What a nanobody needs on the helix-and-strand face of a thioredoxin family protein

The surface to cover has three parts: a helix that mixes greasy and acidic side chains, the loop that follows it, and the edge of a neighboring strand. It belongs to a thioredoxin family protein, and the binder is a nanobody, a single antibody domain that makes contact mainly through three loops, CDR1 to CDR3.

Target: MDIKILGTGCCNCLRLEVLVLEVLDELRVRGATVEKVADERTMSYFLVGDSPPGLVINGELVSAGRVPSKSEISRWITKVMGEIEHE
Starting binder: QVQLVESGGGLVQAGGSLRLSCAASGYTSSIAAMGWFRQAPGKEREGVAAMNRSGTTTLYADSVKGRFTISRDKGKNTVYLQMDSLKPEDTATYYCAAFTREDDYNLSVQWGQGTQVTVSS

Modelled complex:
Amino acid sequence: MDIKILGTGCCNCLRLEVLVLEVLDELRVRGATVEKVADERTMSYFLVGDSPPGLVINGELVSAGRVPSKSEISRWITKVMGEIEHE
Amino acid sequence: QVQLVESGGGLVQAGGSLRLSCAASGYTSSIAAMGWFRQAPGKEREGVAAMNRSGTTTLYADSVKGRFTISRDKGKNTVYLQMDSLKPEDTATYYCAAFTREDDYNLSVQWGQGTQVTVSS
């Protein structure tokens, strides 16, 4: 599982970082990679632009321009975990 | 309420190493993550490294990857920042932070007092 957090270190970007760390812990996810991405080229590639923070899970942008709730992030990660088990 | 006690800062020559520590006490059961931030004069405070409660996931700023390592003691709410290959650009006040869950939407942050790290050329 690959998770990218797109943003420049703003308060909302930090909140998203901590939420992701917390959810991975609660769901006992192992082997996930989490990366903070602030470069303009990568942010433009995911079409985040002026709408940080962005959350990308396994190459798919699931949220941009807001900080999702813990429950939202938990649902998205749980969905990816279910897909991994079926493959 | 969480209290944070930092230690380990100081003056070091470029290429040297320092190890910062931060012990959390008080109501620690609600801590979701701990991390390190730094602020140089005239700059905004920036995130350096963070770790979730279990210690299974870490994040680093690009500028410190490969040089700094965040770690923790098992069974304690103590985190460390091992800083190797220090550069003058790493000179800053380093702050420990603890992030506590208040509800589904809110985390609060508690800051330590900060410890000075000065890297001379």

On the target, the helix offers L14, V18 and L21 for packing, with E17, E22 and D25 as negative charges among them. The loop runs from R28 to A32, and the strand from T33 to V37. Every structure here is modelled, and every verdict on binding comes from a computed estimate of the interface, not from a measurement. The starting binder has no confidently predicted placement, so its contacts can't be read. Residues are numbered straight along each chain.

1. Pick the right word for the predicted binding of the A33M/T57V/D104Q mutant: stronger or weaker? Weaker. The edits touch all three loops: M33 is longer and greasier in CDR1, V57 swaps a hydroxyl for a methyl in CDR2, and Q104 removes a negative charge in CDR3. Neither version is placed confidently, so no contact explains the drop or singles out an edit. The template stays as it was.

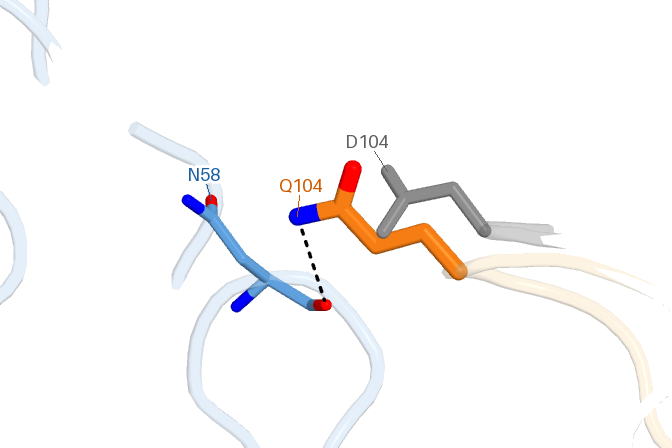
D104Q in close-up, with the old side chain in gray, the new one in orange and the target's N58 in blue. The close-ups each come from a single predicted structure, whose polar contacts are dashed; the text follows the consensus of the predictions, so the two can differ.

2. Would T58F, alone in CDR2, be considered an affinity-maturing change? No, predicted affinity stays flat. A small polar side chain becomes a large aromatic one, yet the computed binding hardly moves. With no dependable placement before or after, we can't say what the ring meets. The template keeps T58.

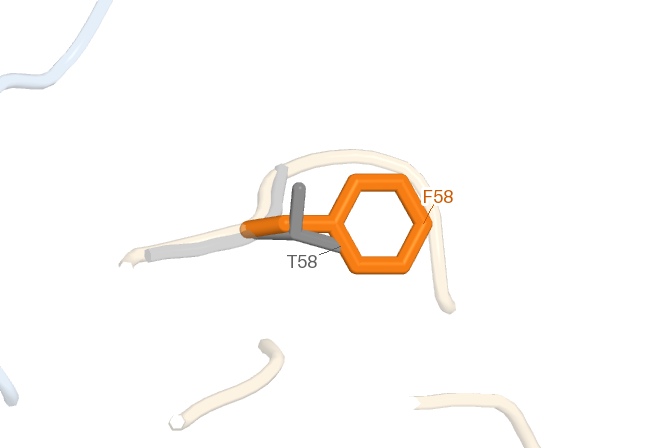
T58F in close-up, where no target residue lies close enough to be drawn.

3. Is S54R/T57M/T58V harmful or helpful? Harmful, apparently, by the prediction. All three edits sit in CDR2, where R54 brings a positive charge and M57 and V58 replace hydroxyls with greasy groups. The contacts remain unresolved, so the blame can't be divided. The template is unchanged.

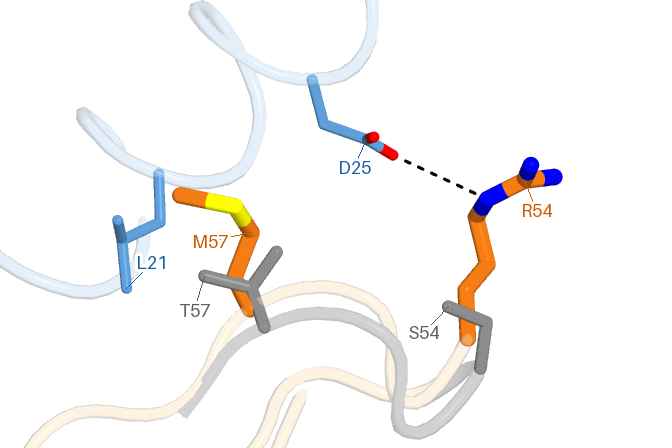
S54R and T57M in close-up, with the target's L21 and D25.

4. Is binding impaired by T56S/L59G/F99M? Yes, the model expects it to be impaired. In CDR2, S56 keeps a hydroxyl but loses a methyl, and G59 gives up its side chain altogether. In CDR3, M99 replaces an aromatic ring with a flexible chain. Lost greasy surface at 59 and 99 may matter, but no reliable contacts confirm it. The template carries on without these edits.

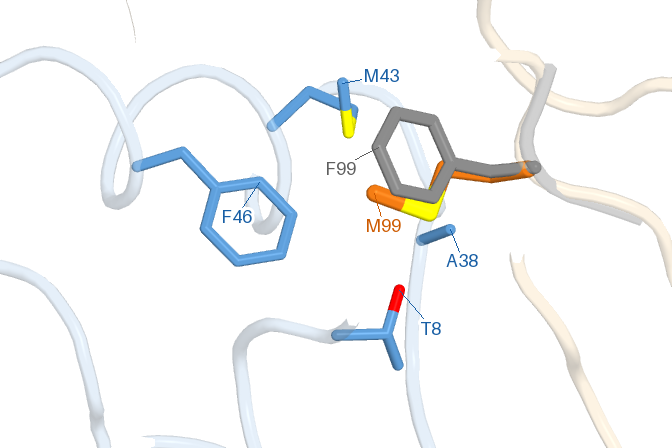
F99M in close-up, with the target's T8, A38, M43 and F46.

5. Is the A33G/R101E/Y105Q mutant going to bind the target worse? Yes, worse, according to the prediction. G33 trims CDR1, while in CDR3 E101 reverses a charge and Q105 replaces an aromatic ring with a polar amide. Any of these could cost something, and the uncertain placement doesn't say which. None is kept.

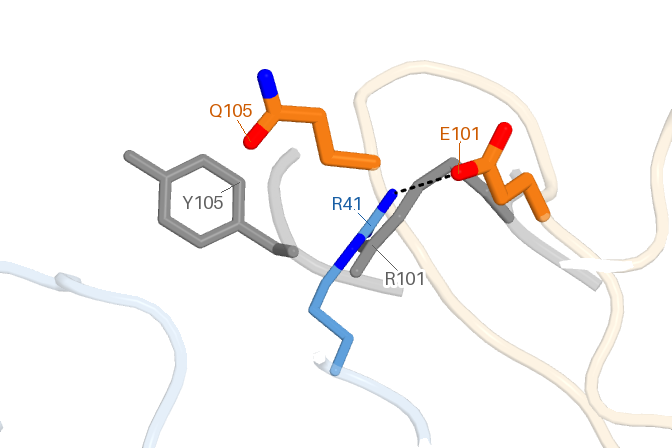
R101E and Y105Q in close-up, with the target's R41.

6. Is the S54R mutant worse at binding than the template? Yes, worse, as computed. This time the CDR2 edit stands alone, so the loss belongs to it, at least in this template. Why is harder to say, because neither S54 nor R54 has a trustworthy set of contacts. S54 stays.

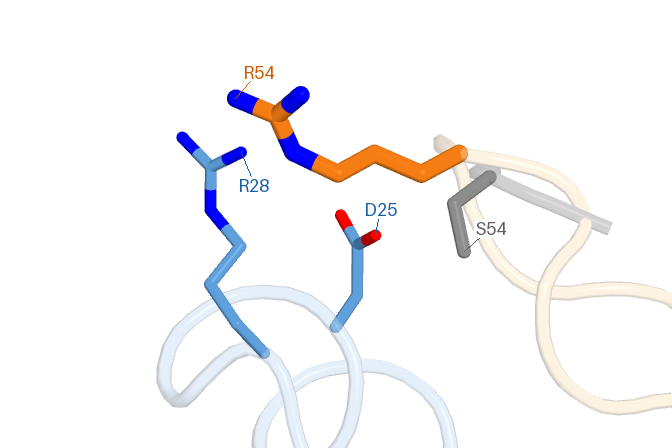
S54R in close-up, with the target's D25 and R28.

7. Pick the right word for the predicted binding of the T57L/Y105W/L107N mutant: stronger or weaker? Weaker. L57 adds greasy bulk in CDR2. In CDR3, W105 enlarges an aromatic side chain and N107 turns a greasy one polar. The placement is still unsettled, so the three effects can't be separated. The template remains the starting binder.

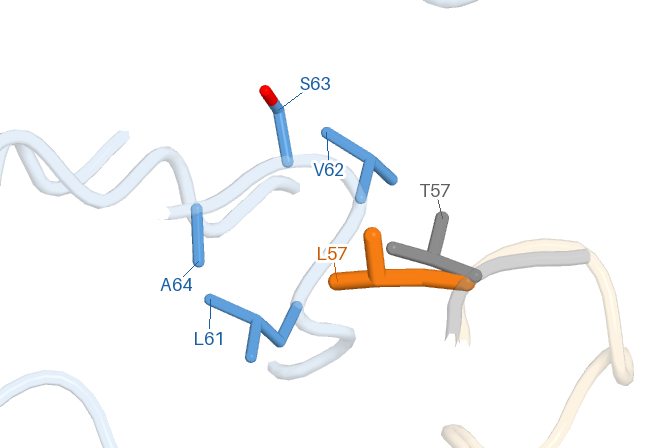
T57L in close-up, with the target's L61, V62, S63 and A64.

8. Would L107F, a single edit in CDR3, be considered an affinity-maturing change? Yes, it is predicted to mature affinity. L107 had no readable contacts, whereas F107 is confidently placed against the target's V18, L19 and E22. The likely reason is that the broader aromatic side chain covers more of the helix's greasy surface. F107 joins the template.

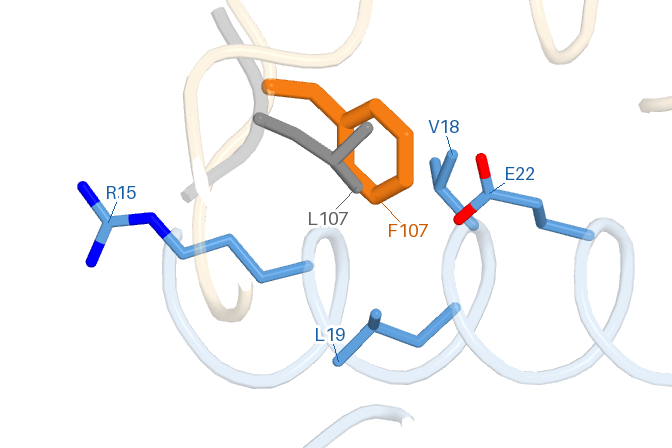
L107F in close-up, with the target's R15, V18, L19 and E22.

9. Is A33M/T57A/T58F harmful or helpful? Helpful, apparently, in the model's estimate. A33 only grazed V18 and L21, and the longer M33 packs against both. T57 touched L21, L24 and V34, while the smaller A57 settles on L24 and A32. F58 now pairs with A32 and V34, but through its backbone, not its ring. Nearby, T56 gains a side-chain hydrogen bond to the backbone of V29 and backbone pairing with G31, and Y60 packs on T33. Better-matched greasy contact at 33 is a plausible contributor, though the edits came together. All three are carried forward.

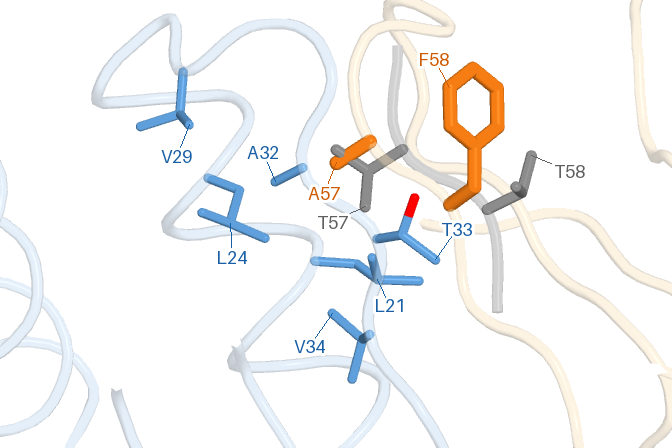
T57A and T58F in close-up, with the target's L21, L24, V29, A32, T33 and V34.

10. Is binding impaired by L59F/R101Y/F107G? Yes, and by a large margin in the prediction. In the template, L59 packs on E17, L21, V34 and K36, R101 forms a salt bridge with E22, and F107 packs on L14, R15 and V18. The mutant has no confident placement, so none of this can be counted on. G107 has no side chain to cover the helix and Y101 has no positive charge for E22, so either could contribute. The template is kept.

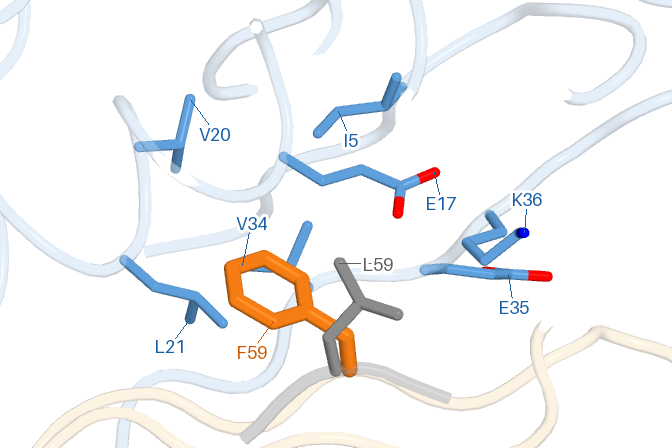
L59F in close-up, with the target's I5, E17, V20, L21, V34, E35 and K36.

11. Is the A32V mutant going to bind the target worse? No, about equally, by the computed estimate. This CDR1 residue lies against E22 before and after the edit. V32 is slightly larger, but it finds no new partner, which fits the flat result. The template keeps A32.

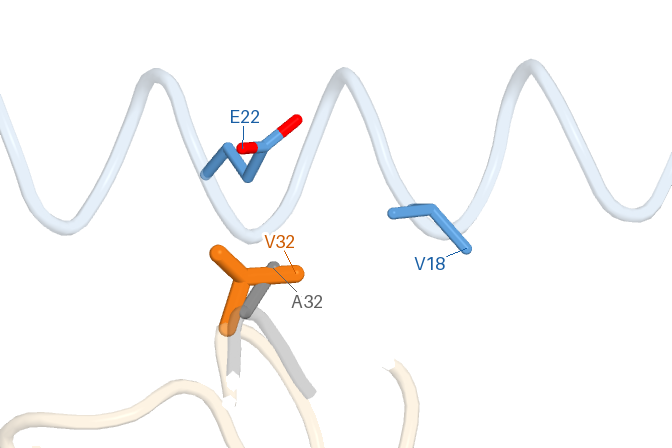
A32V in close-up, with the target's V18 and E22.

12. Is the M33Q/F99L/R101K mutant worse at binding than the template? Yes, far worse, as predicted. M33 packs on V18 and L21, F99 on L14 and V18, and R101 pairs with E22; in the mutant no contact is dependable. K101 keeps the positive charge, so charge alone doesn't explain the fall. The polar Q33 suits a greasy patch poorly and may be part of it. The template stands.

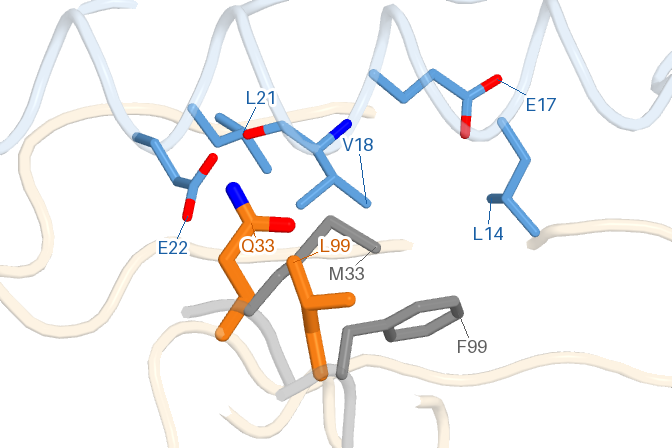
M33Q and F99L in close-up, with the target's L14, E17, V18, L21 and E22.

13. Pick the right word for the predicted binding of the M51E/L59P/F107M mutant: stronger or weaker? Weaker, and by a lot. M51 only grazes L21, but L59 and F107 both pack broadly, on E17, L21, V34 and K36 and on L14, R15 and V18. The mutant loses its confident placement. M107 is still greasy but no longer aromatic, and P59 is rigid, so the loss may lie at either site. Nothing is carried forward.

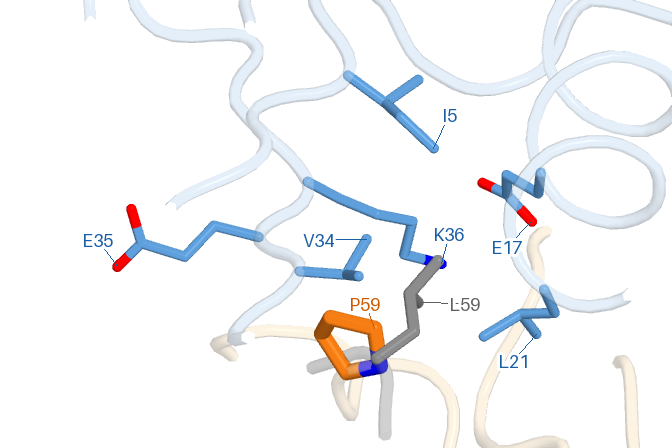
L59P in close-up, with the target's I5, E17, L21, V34, E35 and K36.

14. Would A32V/M34I/E102R be considered an affinity-maturing change? Yes, predicted affinity matures. V32 packs on E22 just as A32 did, while positions 34 in CDR1 and 102 in CDR3 have no steady contact with the target in either version. The contacts therefore don't explain the gain. Since A32V alone was flat, the other two edits, or the combination, probably matter. All three enter the template.

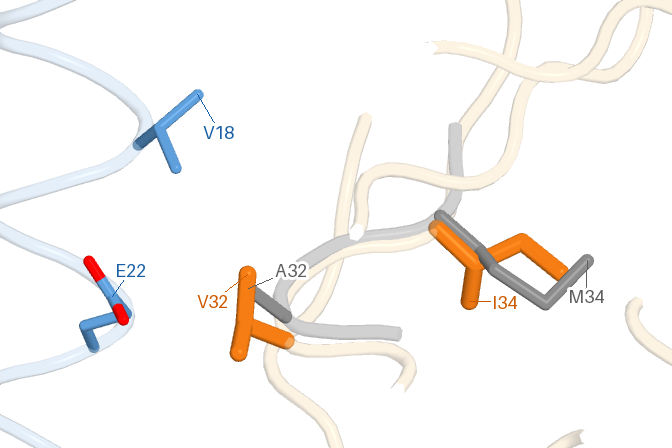
A32V and M34I in close-up, with the target's V18 and E22.

15. Is M51E/S54R/D103S harmful or helpful? Helpful, apparently, by the computed binding. S54 already hydrogen-bonded to D25. R54 forms a salt bridge with D25, hydrogen-bonds to its backbone and packs on D25 and R28, although it also sits near R28's like charge. R53 trades a backbone hydrogen bond to D25 for a salt bridge, and Y105 gains packing on L19 and V67. E51 still only grazes L21, and position 103 has no steady contact. Opposite charges meeting at D25 offer a likely reason, but the edits aren't separated, and S54R alone was unfavorable in the starting binder. All three are kept.

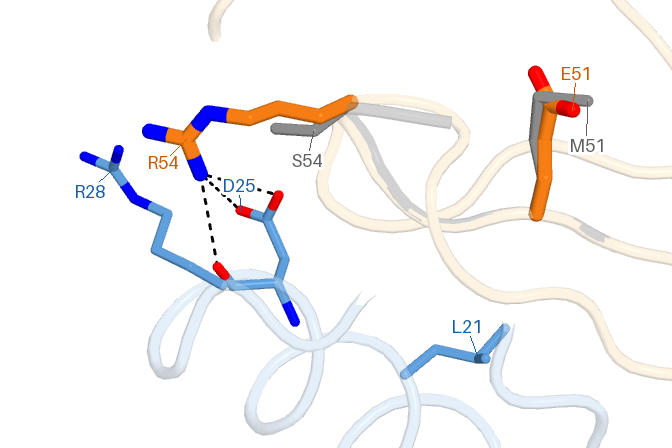
M51E and S54R in close-up, with the target's L21, D25 and R28.

16. Is binding impaired by R54S/A57Q/F107Y? Yes, badly, in the prediction. The template loses R54's salt bridge with D25, A57's packing on L24 and A32, and F107's packing on L14, R15 and V18, with no confident placement to replace them. Y107 keeps the ring but adds a polar hydroxyl, and Q57 is larger and more polar than A57. Any of the three edits could contribute. The template is unchanged.

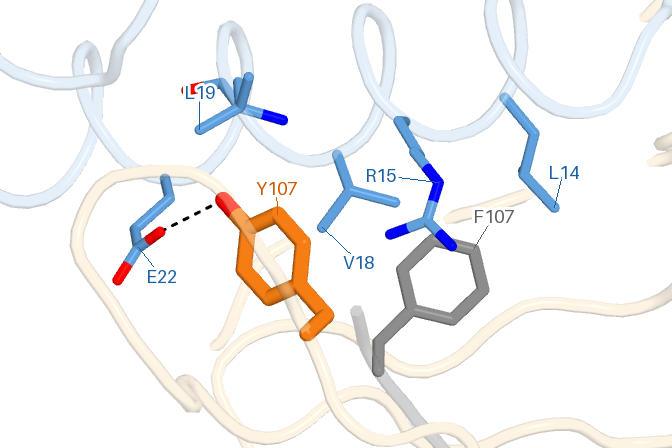
F107Y in close-up, with the target's L14, R15, V18, L19 and E22.

So which binder comes out best? The template that gained M51E/S54R/D103S, which also carries L107F, A33M/T57A/T58F and A32V/M34I/E102R. It is predicted to bind far better than the starting binder, with a confident interface.

Best binder: QVQLVESGGGLVQAGGSLRLSCAASGYTSSIVMIGWFRQAPGKEREGVAAENRRGTAFLYADSVKGRFTISRDKGKNTVYLQMDSLKPEDTATYYCAAFTRRSDYNFSVQWGQGTQVTVSS

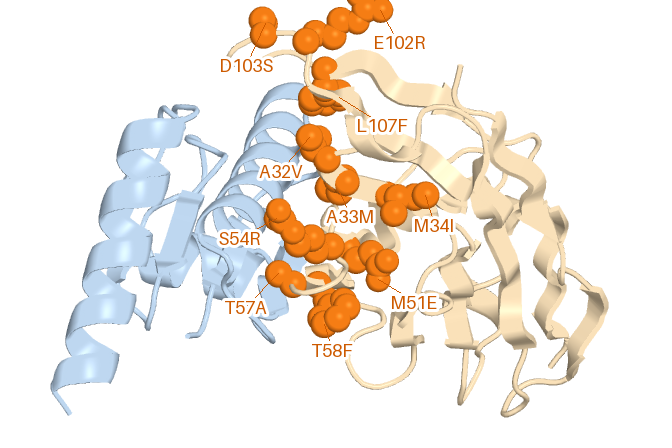
The whole modelled complex, with the target in pale blue, the binder in pale orange and the side chains that differ from the start as orange spheres.

What, then, does this target want from a binder? The predictions favor a greasy core against the helix. F107 is the clearest case, because L107F helped on its own; N, G, M and Y at that position all appeared in losing groups. M33 and F99 pack beside it, and L59 bridges helix and strand. Replacements at 99 and 59 came only in losing groups, as did G33 and Q33, so keeping these residues is the cautious choice.

Around that core, the predictions favor positive charge facing the target's acids: R101 toward E22, R53 and R54 toward D25, and K65 toward E35. R54 depends on context, since it hurt alone in the starting binder and appeared in a gain only later. In CDR2, a small A57 fits against L24 and A32, T56 hydrogen-bonds to the loop, and the backbone at F58 pairs with the strand. Y105 adds an aromatic contact with L19 and V67.

What should be avoided? Chiefly, polar or missing side chains where the helix is greasy, and loss of the charge at 101, though K101 also appeared in a losing group. These cautions rest mostly on edits made together, so they are best tested one at a time.